# Mutating a minibinder against Mycobacterium tuberculosis MT1877

The starting design is a 66-residue minibinder whose two helices lie against the target, the uncharacterized protein MT1877 from Mycobacterium tuberculosis. All structures and binding outcomes described here are computed rather than measured.

Target sequence: MGEVRVVGIRVEQPQNQPVLLLREANGDRYLPIWIGQSEAAAIALEQQGVEPPRPLTHDLIRDLIAALGHSLKEVRIVDLQEGTFYADLIFDRNIKVSARPSDSVAIALRVGVPIYVEEAVLAQAGLLIPDESDEEATTAVREDEVEKFKEFLDSVSPDDFKAT

Starting design: SSEEEYQAAVERFTRRFEGSIAFYRAAVEQAEARGDSPQYIQMAREMLEQVEAYYQIFLALVRAHQ

Structure prediction before any mutation:
């Protein structure tokens, strides 16, 4: 199990699909994980330190963890089967909860906990990527799509997430 | 703190999740009916999936309560 850091979001041409890029903290391998646009936007905003407009669901999950008397310890990317990555959230008392890798990484960034990857996953899907040799890989999630998503969130009523 | 406080929190978040899921399902249906852009519809669908995934995390934590 090796610790990884979030490098950022890349957009791979020609599919124009976001890729979450992780790198070994103490090694040279990168792990690319294909994700959705809204997931990519959430991670990008968290990396920039921008407080997202409500109601982003990872803020809700942080509040419920505290209210239920739990604490998140770490996130683990534990398996890759048939092109699908699997992740676990590791809470106090060694409680393990499965989640999508994108959600797990976003939660880890928000809460401030380490992210680990099983060696078998890195061996199977890890890459030694030359940095900035790909101009298309430097295009992050488009800013106009992020703004459109923020407008969507504002238009669908934040009152649904107010505490009673 | 007590079991009563815990169960009140469980009920509160259950209502919030169920309400949010219903809201985003309706938002997807409305976006499809309006013929919004594929990108907008996909964002709405991904938000619904995210809320549903977080609900499963919540339920798993509740089940782990002993």
């Amino acid at each position: 199990m090796g610790e990884v850091r979030v490098v950022g979001i890349r957009v791979e041409q020609p599919q124009n699909q976001p890729v979450l890029l992780l790198r070994e903290a103490n090694g040279d391998r990168y792990l690319p994980i294909w994700i959705g646009q809204s997931e990519a936007a959430a991670i990008a905003l968290e990396q920039q330190g921008v407080e997202p407009p409500r109601p982003l669901t990872h803020d809700l999950i942080r509040d419920l963890i505290a209210a239920l008397g739990h604490s998140l310890k770490e996130v683990r990317i534990v398996d890759l089967q048939e092109g699908t990555f699997y992740a676990d959230l590791i809470f106090d008392r060694n409680i393990k909860v499965s989640a999508r890798p994108s959600d797990s990484v976003a939660i880890a960034l928000r809460v401030g906990v380490p992210i680990y990857v099983e060696e078998a996953v890195l061996a199977q899907a890890g890459l030694l990527i030359p940095d900035e040799s790909d101009e298309e890989a430097t295009t992050a999630v488009r800013e106009d799509e992020v703004e459109k998503f923020k407008e969507f969130l504002d238009s669908v009523s934040p009152d649904d997430f107010k505490a009673t | 703190s007590s079991e009563e406080e815990y169960q009140a929190a469980v009920e509160r978040f259950t209502r919030r999740f169920e309400g949010s899921i219903a809201f985003y399902r309706a938002a997807v249906e409305q976006a499809e009916a309006r013929g919004d852009s594929p990108q907008y519809i996909q964002m709405a669908r991904e938000m619904l999936e995210q809320v549903e995934a977080y609900y499963q995390i919540f339920l798993a934590l509740v089940r782990a309560h002993q």

On the binder's first helix, Tyr6, Phe13 and Phe17 cover a target helix bearing Leu60, Leu64 and Leu68. On its second, Ile57, Phe58, Ala60, Leu61 and Ala64 spread across that helix and the neighbouring strands. A more polar zone follows: the binder's Glu46 hydrogen-bonds to target Gln37 and Ser38, its Gln50 hydrogen-bonds to target Thr57, and its Tyr54 lies among target Thr57, His58, Ile61, Asp103 and Ile107. Other binder residues, including Tyr24, Tyr40 and Met47, meet the target helix carrying Phe149 and Phe152. Each mutant is made from the running best and compared with it.

1. Tyrosine in place of Ala44, on the binder's second helix, leaves predicted binding essentially unchanged. The alanine rests against target Phe152, whereas the much larger tyrosine only grazes target Val156, and the binder shifts position. The added bulk finds no firm contact, and the starting design remains the running best.

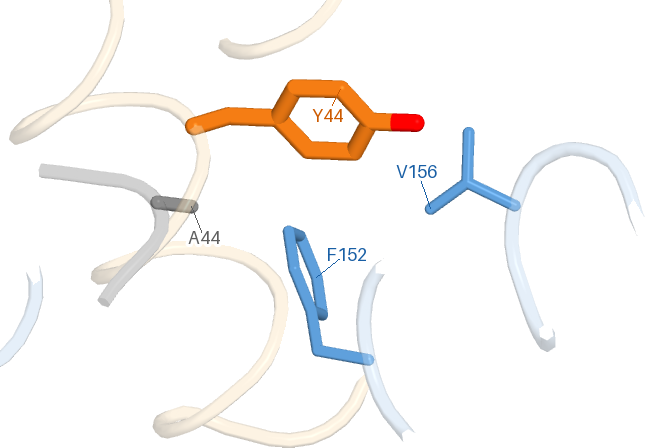
Tyrosine in place of Ala44 is shown with target Phe152 and Val156, with the old side chain gray, the new one orange and the target's residues blue. Throughout, dashed lines are the polar contacts of just the one model drawn; the text goes by what most predictions agree on, which may be fewer bonds.

2. With serine in place of Ala60, near the end of the second helix, the mutant ranks about the same. Both side chains touch Val97 on a target strand. A valine side chain offers a hydroxyl no partner, so serine probably just fills a similar space. The mutation is not kept.

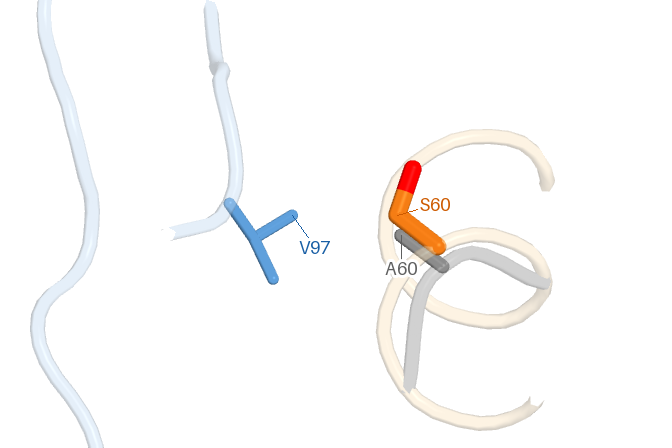
Serine in place of Ala60 is shown with target Val97.

3. Serine in place of Ala53, also on the second helix, gives a slight predicted gain. Alanine only brushes target Arg100 and Asp103, but serine hydrogen-bonds to Asp103. Here the added hydroxyl has a carboxylate within reach, which plausibly explains the difference. This mutant becomes the running best.

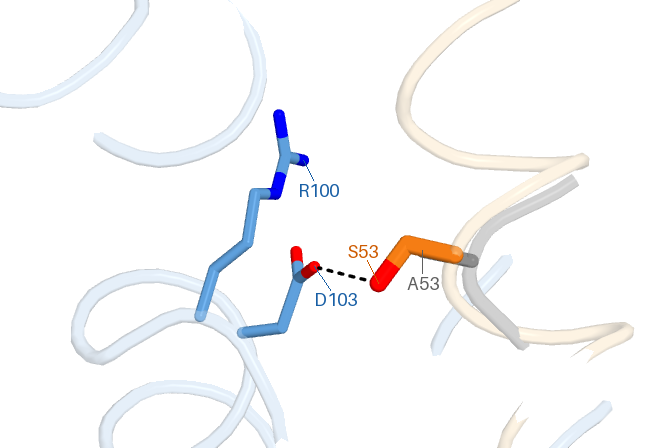
Serine in place of Ala53 is shown with target Arg100 and Asp103.

4. Tyrosine in place of Arg16, methionine in place of Asp36 and aspartate in place of Tyr54 together bring a large predicted loss. On the first helix, Tyr16 keeps arginine's contact with target Leu60 and adds Leu56. In the binder's loop, Met36 reaches target Phe152, where aspartate has no steady partner. Asp54 leaves tyrosine's site for target Leu56 and a salt bridge with target Arg110. The binder shifts and some hydrophobic contacts break, but no single mutation can be blamed. None is kept.

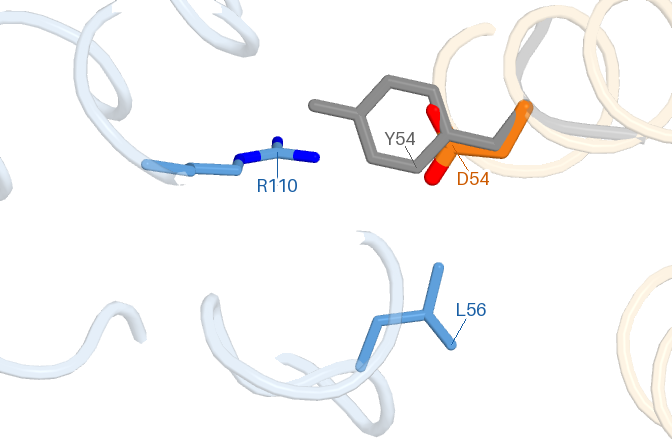
Aspartate in place of Tyr54 is shown with target Leu56 and Arg110, with the old binder laid onto the new pose.

5. Aspartate in place of Tyr54, on its own, comes out about level in the prediction. The short side chain keeps target Thr57 and Ile61, gives up His58 and Ile107, and brings its negative charge close to target Asp103. A new hydrogen bond to Thr57 may offset those costs. This mutation alone therefore does not reproduce the previous loss, and the running best stays as it is.

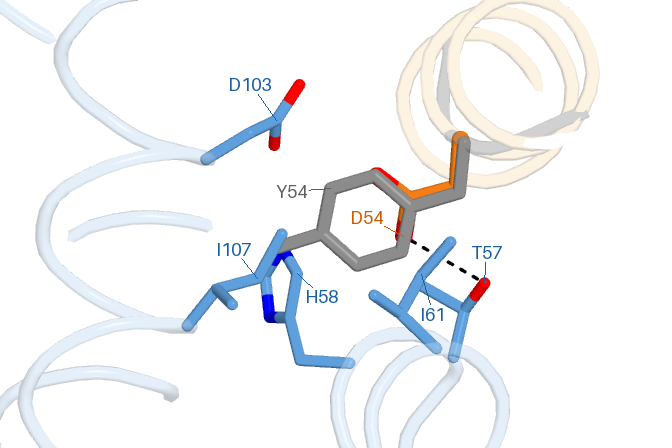
Aspartate in place of Tyr54 is shown in overlay with target Thr57, His58, Ile61, Asp103 and Ile107.

6. Threonine in place of Gln50, midway along the second helix, makes little difference to predicted binding. Glutamine's hydrogen bond to target Thr57 gives way to one between threonine and target Arg100. One polar contact appears to stand in for another, and Gln50 is retained.

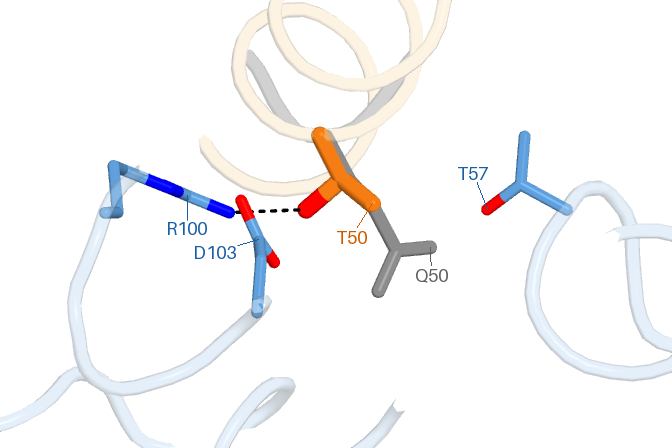
Threonine in place of Gln50 is shown in overlay with target Thr57, Arg100 and Asp103.

7. With valine in place of Phe13, on the first helix, the mutant is less likely to bind, by the model. The phenyl ring spans target Leu60, Asp63, Leu64 and Ala67, while valine reaches only Leu64. The binder's Phe17, Phe58 and Leu61 also lose contacts with the target's leucines. Being hydrophobic seems insufficient here without the reach to cover the surface, and Phe13 stays.

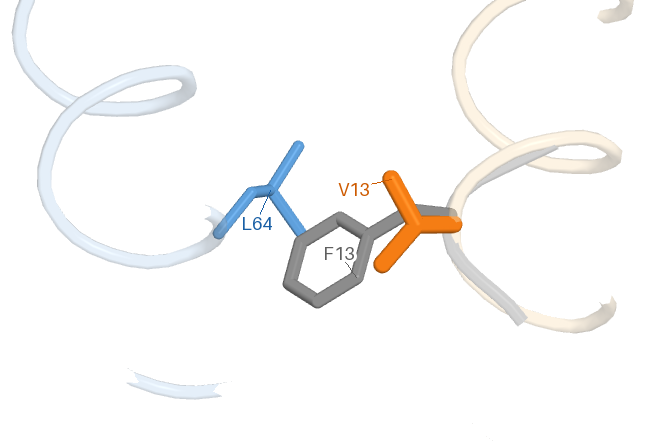
Valine in place of Phe13 is shown in overlay with target Leu64.

8. Methionine in place of Asp36, paired with glutamate in place of Gln50, reduces predicted binding. Met36 again finds target Phe152. Glu50 still touches target Thr57 but loses the hydrogen bond, and it forms a salt bridge with target Arg110 while approaching the like charge of target Asp103. The binder shifts, and its Ile57 parts from target Ile61. The new contacts apparently fail to repay the disruption, and both mutations are dropped.

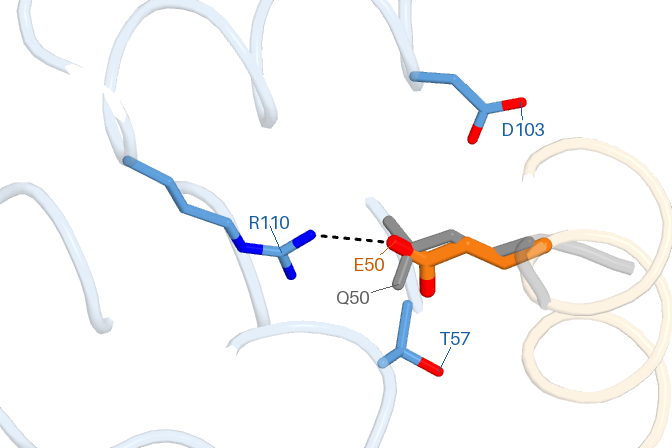
Glutamate in place of Gln50 is shown in overlay with target Thr57, Asp103 and Arg110.

9. Glutamate in place of Gln50, this time alone, also ranks worse. It abandons target Thr57 for a salt bridge with target Arg110. The binder moves, its Tyr54 loses Thr57 too, and its Glu46 loses the hydrogen bond to the backbone of target Ser38. In this background, the new charge may draw the helix out of a better arrangement. Gln50 stays.

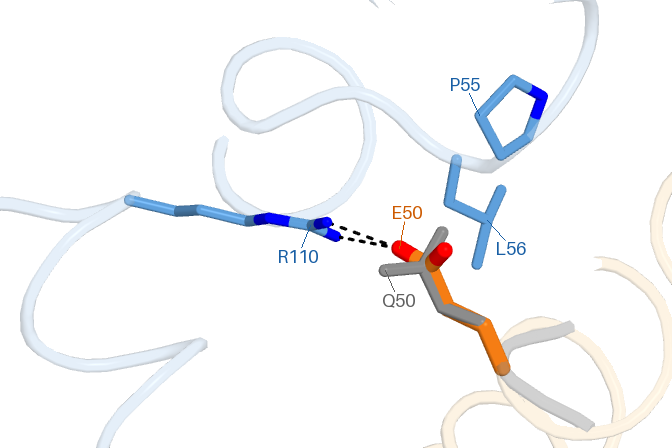
Glutamate in place of Gln50 is shown in overlay with target Pro55, Leu56 and Arg110.

10. Valine in place of Phe58, on the second helix, comes out behind in the prediction. Phenylalanine bridges target Leu64 and Leu68, but valine holds only Leu64, and the binder's Phe13, Ile57 and Leu61 lose contacts along the same target helix. As at binder position 13, shrinking the side chain probably loosens the surrounding hydrophobic cluster. The mutant is set aside.

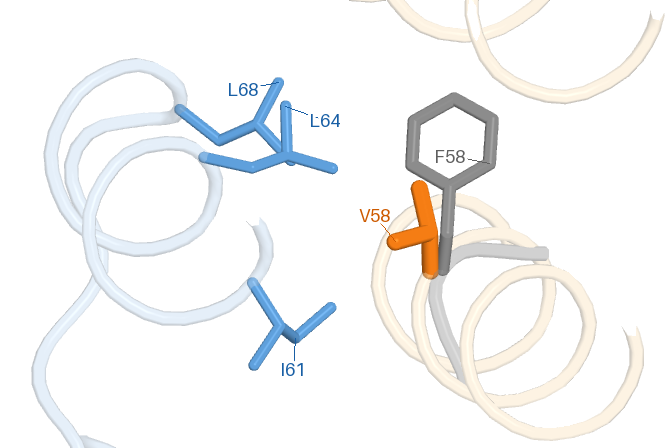
Valine in place of Phe58 is shown in overlay with target Ile61, Leu64 and Leu68.

11. Asparagine in place of Glu46, tryptophan in place of Gln50 and phenylalanine in place of Ala64, all on the second helix, give a predicted loss. Asn46 touches target Ser38 but lacks glutamate's hydrogen bonds to the backbone of Gln37 and Ser38. Trp50 lies across target Ser38, Glu39, Ala42 and Thr57, and hydrogen-bonds to Asp103 instead of Thr57. Phe64 meets target Ile95, as alanine does. Exposed backbone amides at the start of a helix suit a carboxylate, so losing Glu46 may matter, though its effect is not isolated. None is carried forward.

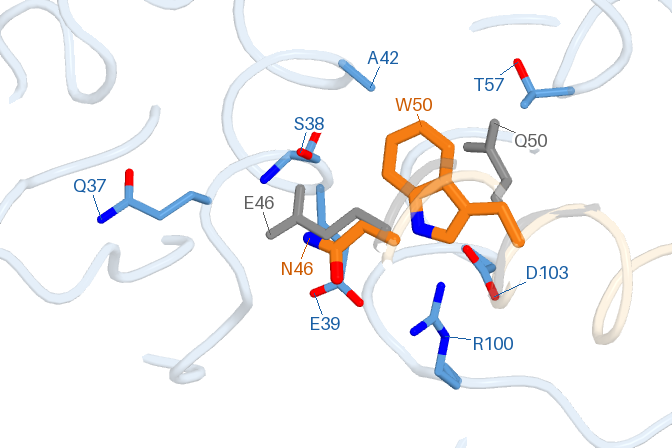
Tryptophan in place of Gln50 and asparagine in place of Glu46 are shown in overlay with target Gln37, Ser38, Glu39, Ala42, Thr57, Arg100 and Asp103.

12. With tyrosine in place of Phe13 and phenylalanine in place of Tyr54, predicted binding is about unchanged. Tyr13 still covers target Leu60 and Leu64, though no longer Asp63 and Ala67. Phe54 keeps all of tyrosine's target neighbours. Both mutations preserve an aromatic ring, which likely explains the tolerance, and the running best stands.

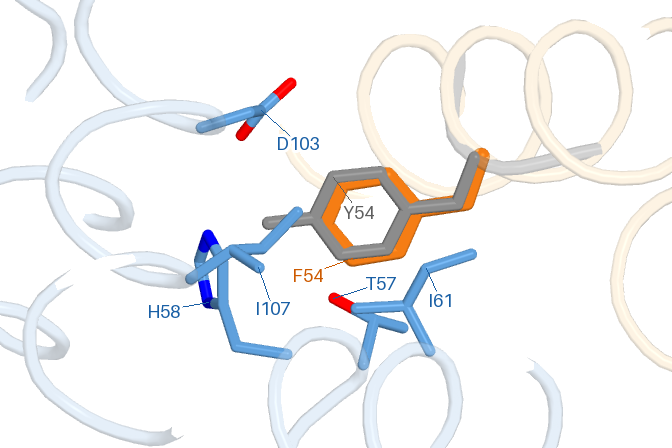
Phenylalanine in place of Tyr54 is shown in overlay with target Thr57, His58, Ile61, Asp103 and Ile107.

13. A mutant with leucine in place of Phe17, glutamine in place of Ser53 and leucine in place of Tyr54 ranks about the same. On the first helix, Leu17 only skims target Leu60 and Leu64, which phenylalanine covers. Gln53 loses serine's hydrogen bond to target Asp103. Leu54 keeps target Thr57 and Ile61 and trades tyrosine's other neighbours for Leu60. The contacts do not readily explain why this thinner packing is tolerated. The mutations are not kept.

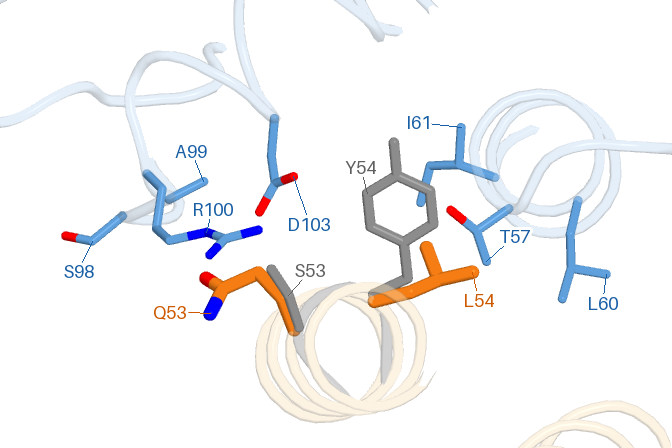
Leucine in place of Tyr54 and glutamine in place of Ser53 are shown in overlay with target Thr57, Leu60, Ile61, Ser98, Ala99, Arg100 and Asp103.

14. Isoleucine in place of Tyr6 and aspartate in place of Val10, early in the first helix, leave the mutant far behind in the prediction. Tyrosine's firm contact with target Leu68 becomes a glancing one, and Asp10 loses valine's light touch on the same residue. These changes look modest for so large a loss. Putting a charge beside a hydrophobic patch may add a cost, but the mutations are not tested separately. Both are discarded.

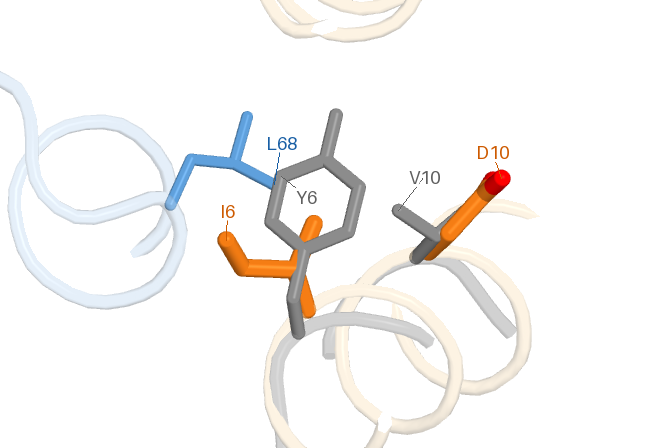
Isoleucine in place of Tyr6 and aspartate in place of Val10 are shown in overlay with target Leu68.

15. With isoleucine in place of Ala27 and asparagine in place of Tyr54, predicted binding is improved. Ala27, on the first helix, has no steady contact in the running best, whereas isoleucine reaches target Val156. Asn54 gives up target His58 and Ile107, keeps Thr57 and Ile61, and hydrogen-bonds to Asp103. Unlike aspartate, its neutral amide can donate a hydrogen bond to that carboxylate without repulsion. Either mutation or both may supply the gain, and both enter the new running best.

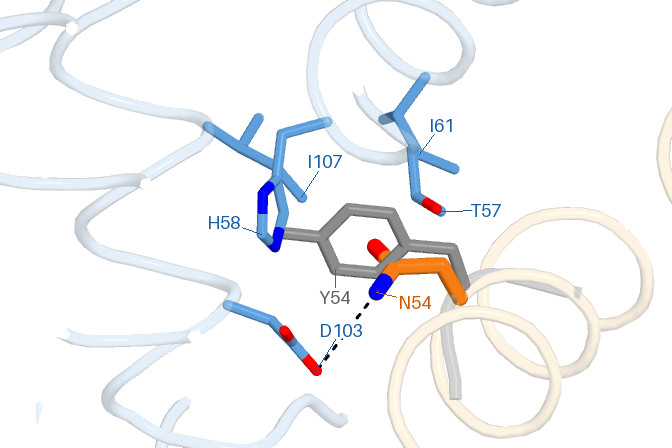
Asparagine in place of Tyr54 is shown in overlay with target Thr57, His58, Ile61, Asp103 and Ile107.

16. Lysine in place of Arg16, phenylalanine in place of Met43 and glutamate in place of Gln50 produce no clear predicted change. Lys16 keeps the contact with target Leu60. On the second helix, Phe43 retains target Phe149 and Phe152 and adds Gln37, Ser38 and Lys148. Glu50 sits near the like charges of target Glu39 and Asp103, yet this time preserves the hydrogen bond to Thr57. The extra packing or the changed background may be why glutamate is tolerated here. The running best is retained.

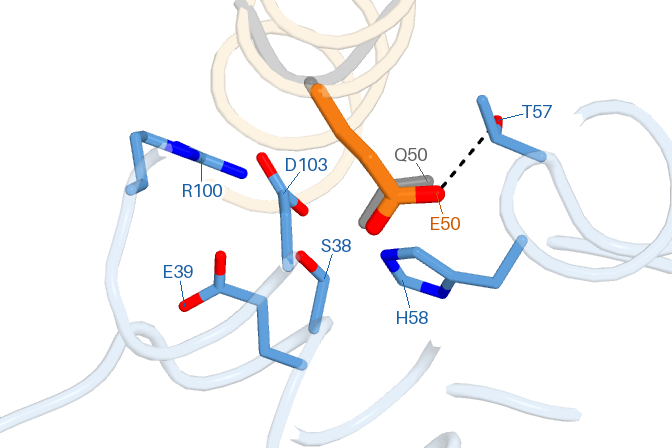
Glutamate in place of Gln50 is shown with target Ser38, Glu39, Thr57, His58, Arg100 and Asp103.

17. Asparagine in place of Gly19, glutamate in place of Ala33 and alanine in place of Ser53 make the mutant more likely to bind, by the model. Positions 19 and 33, on the first helix, have no steady target contact before or after. Ala53 stays against target Arg100 but loses the hydrogen bond to Asp103, which the binder's Asn54 still engages. Elsewhere, the binder's Gln50 gains a hydrogen bond to target Glu39, and its Ile27 loses target Val156. The contacts give no clear explanation, although replacing a flexible glycine might steady the helix. All three mutations are carried forward.

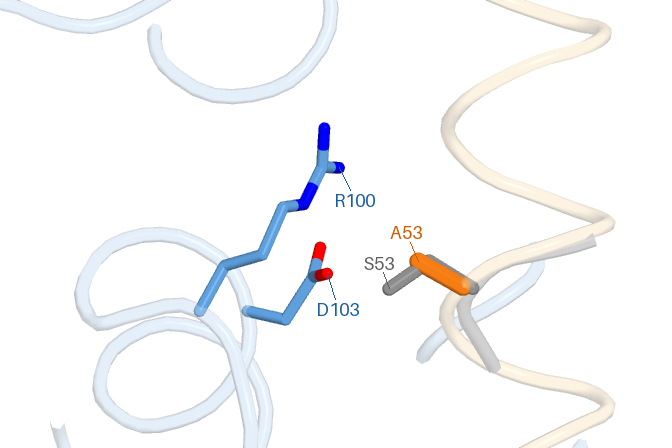
Alanine in place of Ser53 is shown with target Arg100 and Asp103.

18. Methionine in place of Asn54 causes a large predicted loss. It keeps target Thr57 and Ile61 and adds His58, but presses against Asp103 without asparagine's hydrogen bond. Mutants with phenylalanine or leucine here hold level against tyrosine in an earlier background, so nonpolar side chains are not always penalized. More likely, this running best has come to rely on Asn54 as its partner for target Asp103. The mutation is rejected.

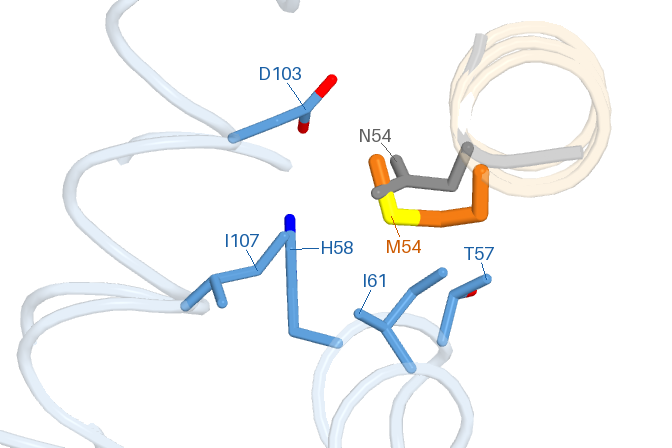
Methionine in place of Asn54 is shown with target Thr57, His58, Ile61, Asp103 and Ile107.

The best design overall is mutant 17, which ranks far better than the start and has a confidently predicted interface. It carries asparagine in place of Gly19, isoleucine in place of Ala27, glutamate in place of Ala33 and asparagine in place of Tyr54. Position 53 has returned to alanine.

Final design: SSEEEYQAAVERFTRRFENSIAFYRAIVEQAEERGDSPQYIQMAREMLEQVEANYQIFLALVRAHQ

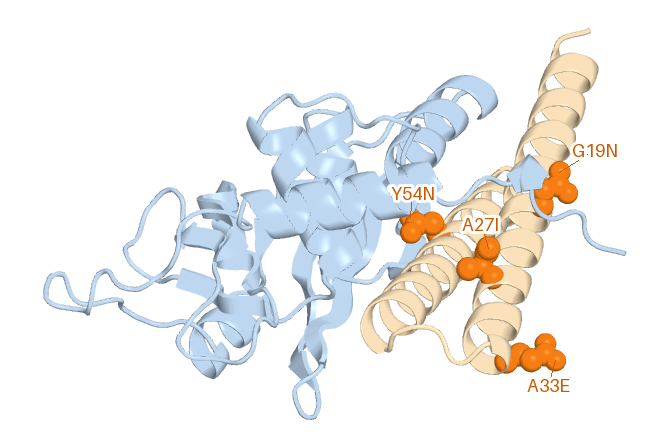
The whole final complex is shown with the target pale blue, the binder pale orange and the side chains that differ from the start as orange spheres.

Against this target, the predictions favor broad hydrophobic cover of its Leu60, Leu64 and Leu68. That means aromatic side chains at binder positions 13 and 58, and probably keeping Tyr6 and an uncharged position 10. In the final model, the binder's Ile57, Ala60, Leu61 and Ala64 extend this cover onto the target's strands, while its Tyr24, Tyr40, Met43, Ala44 and Met47 gather around target Phe152, though most of these are never varied.

In the polar zone, the predictions favor a neutral hydrogen-bond donor for target Asp103, supplied in the best design by Asn54 beside a small residue at position 53. They also favor a neutral polar side chain at binder position 50 and, less certainly, Glu46 against the backbone of target Gln37 and Ser38. They argue against shrinking the aromatic anchors to valine, replacing Asn54 with methionine, or adding a charge at position 50 that wins a salt bridge while displacing the binder from its other contacts.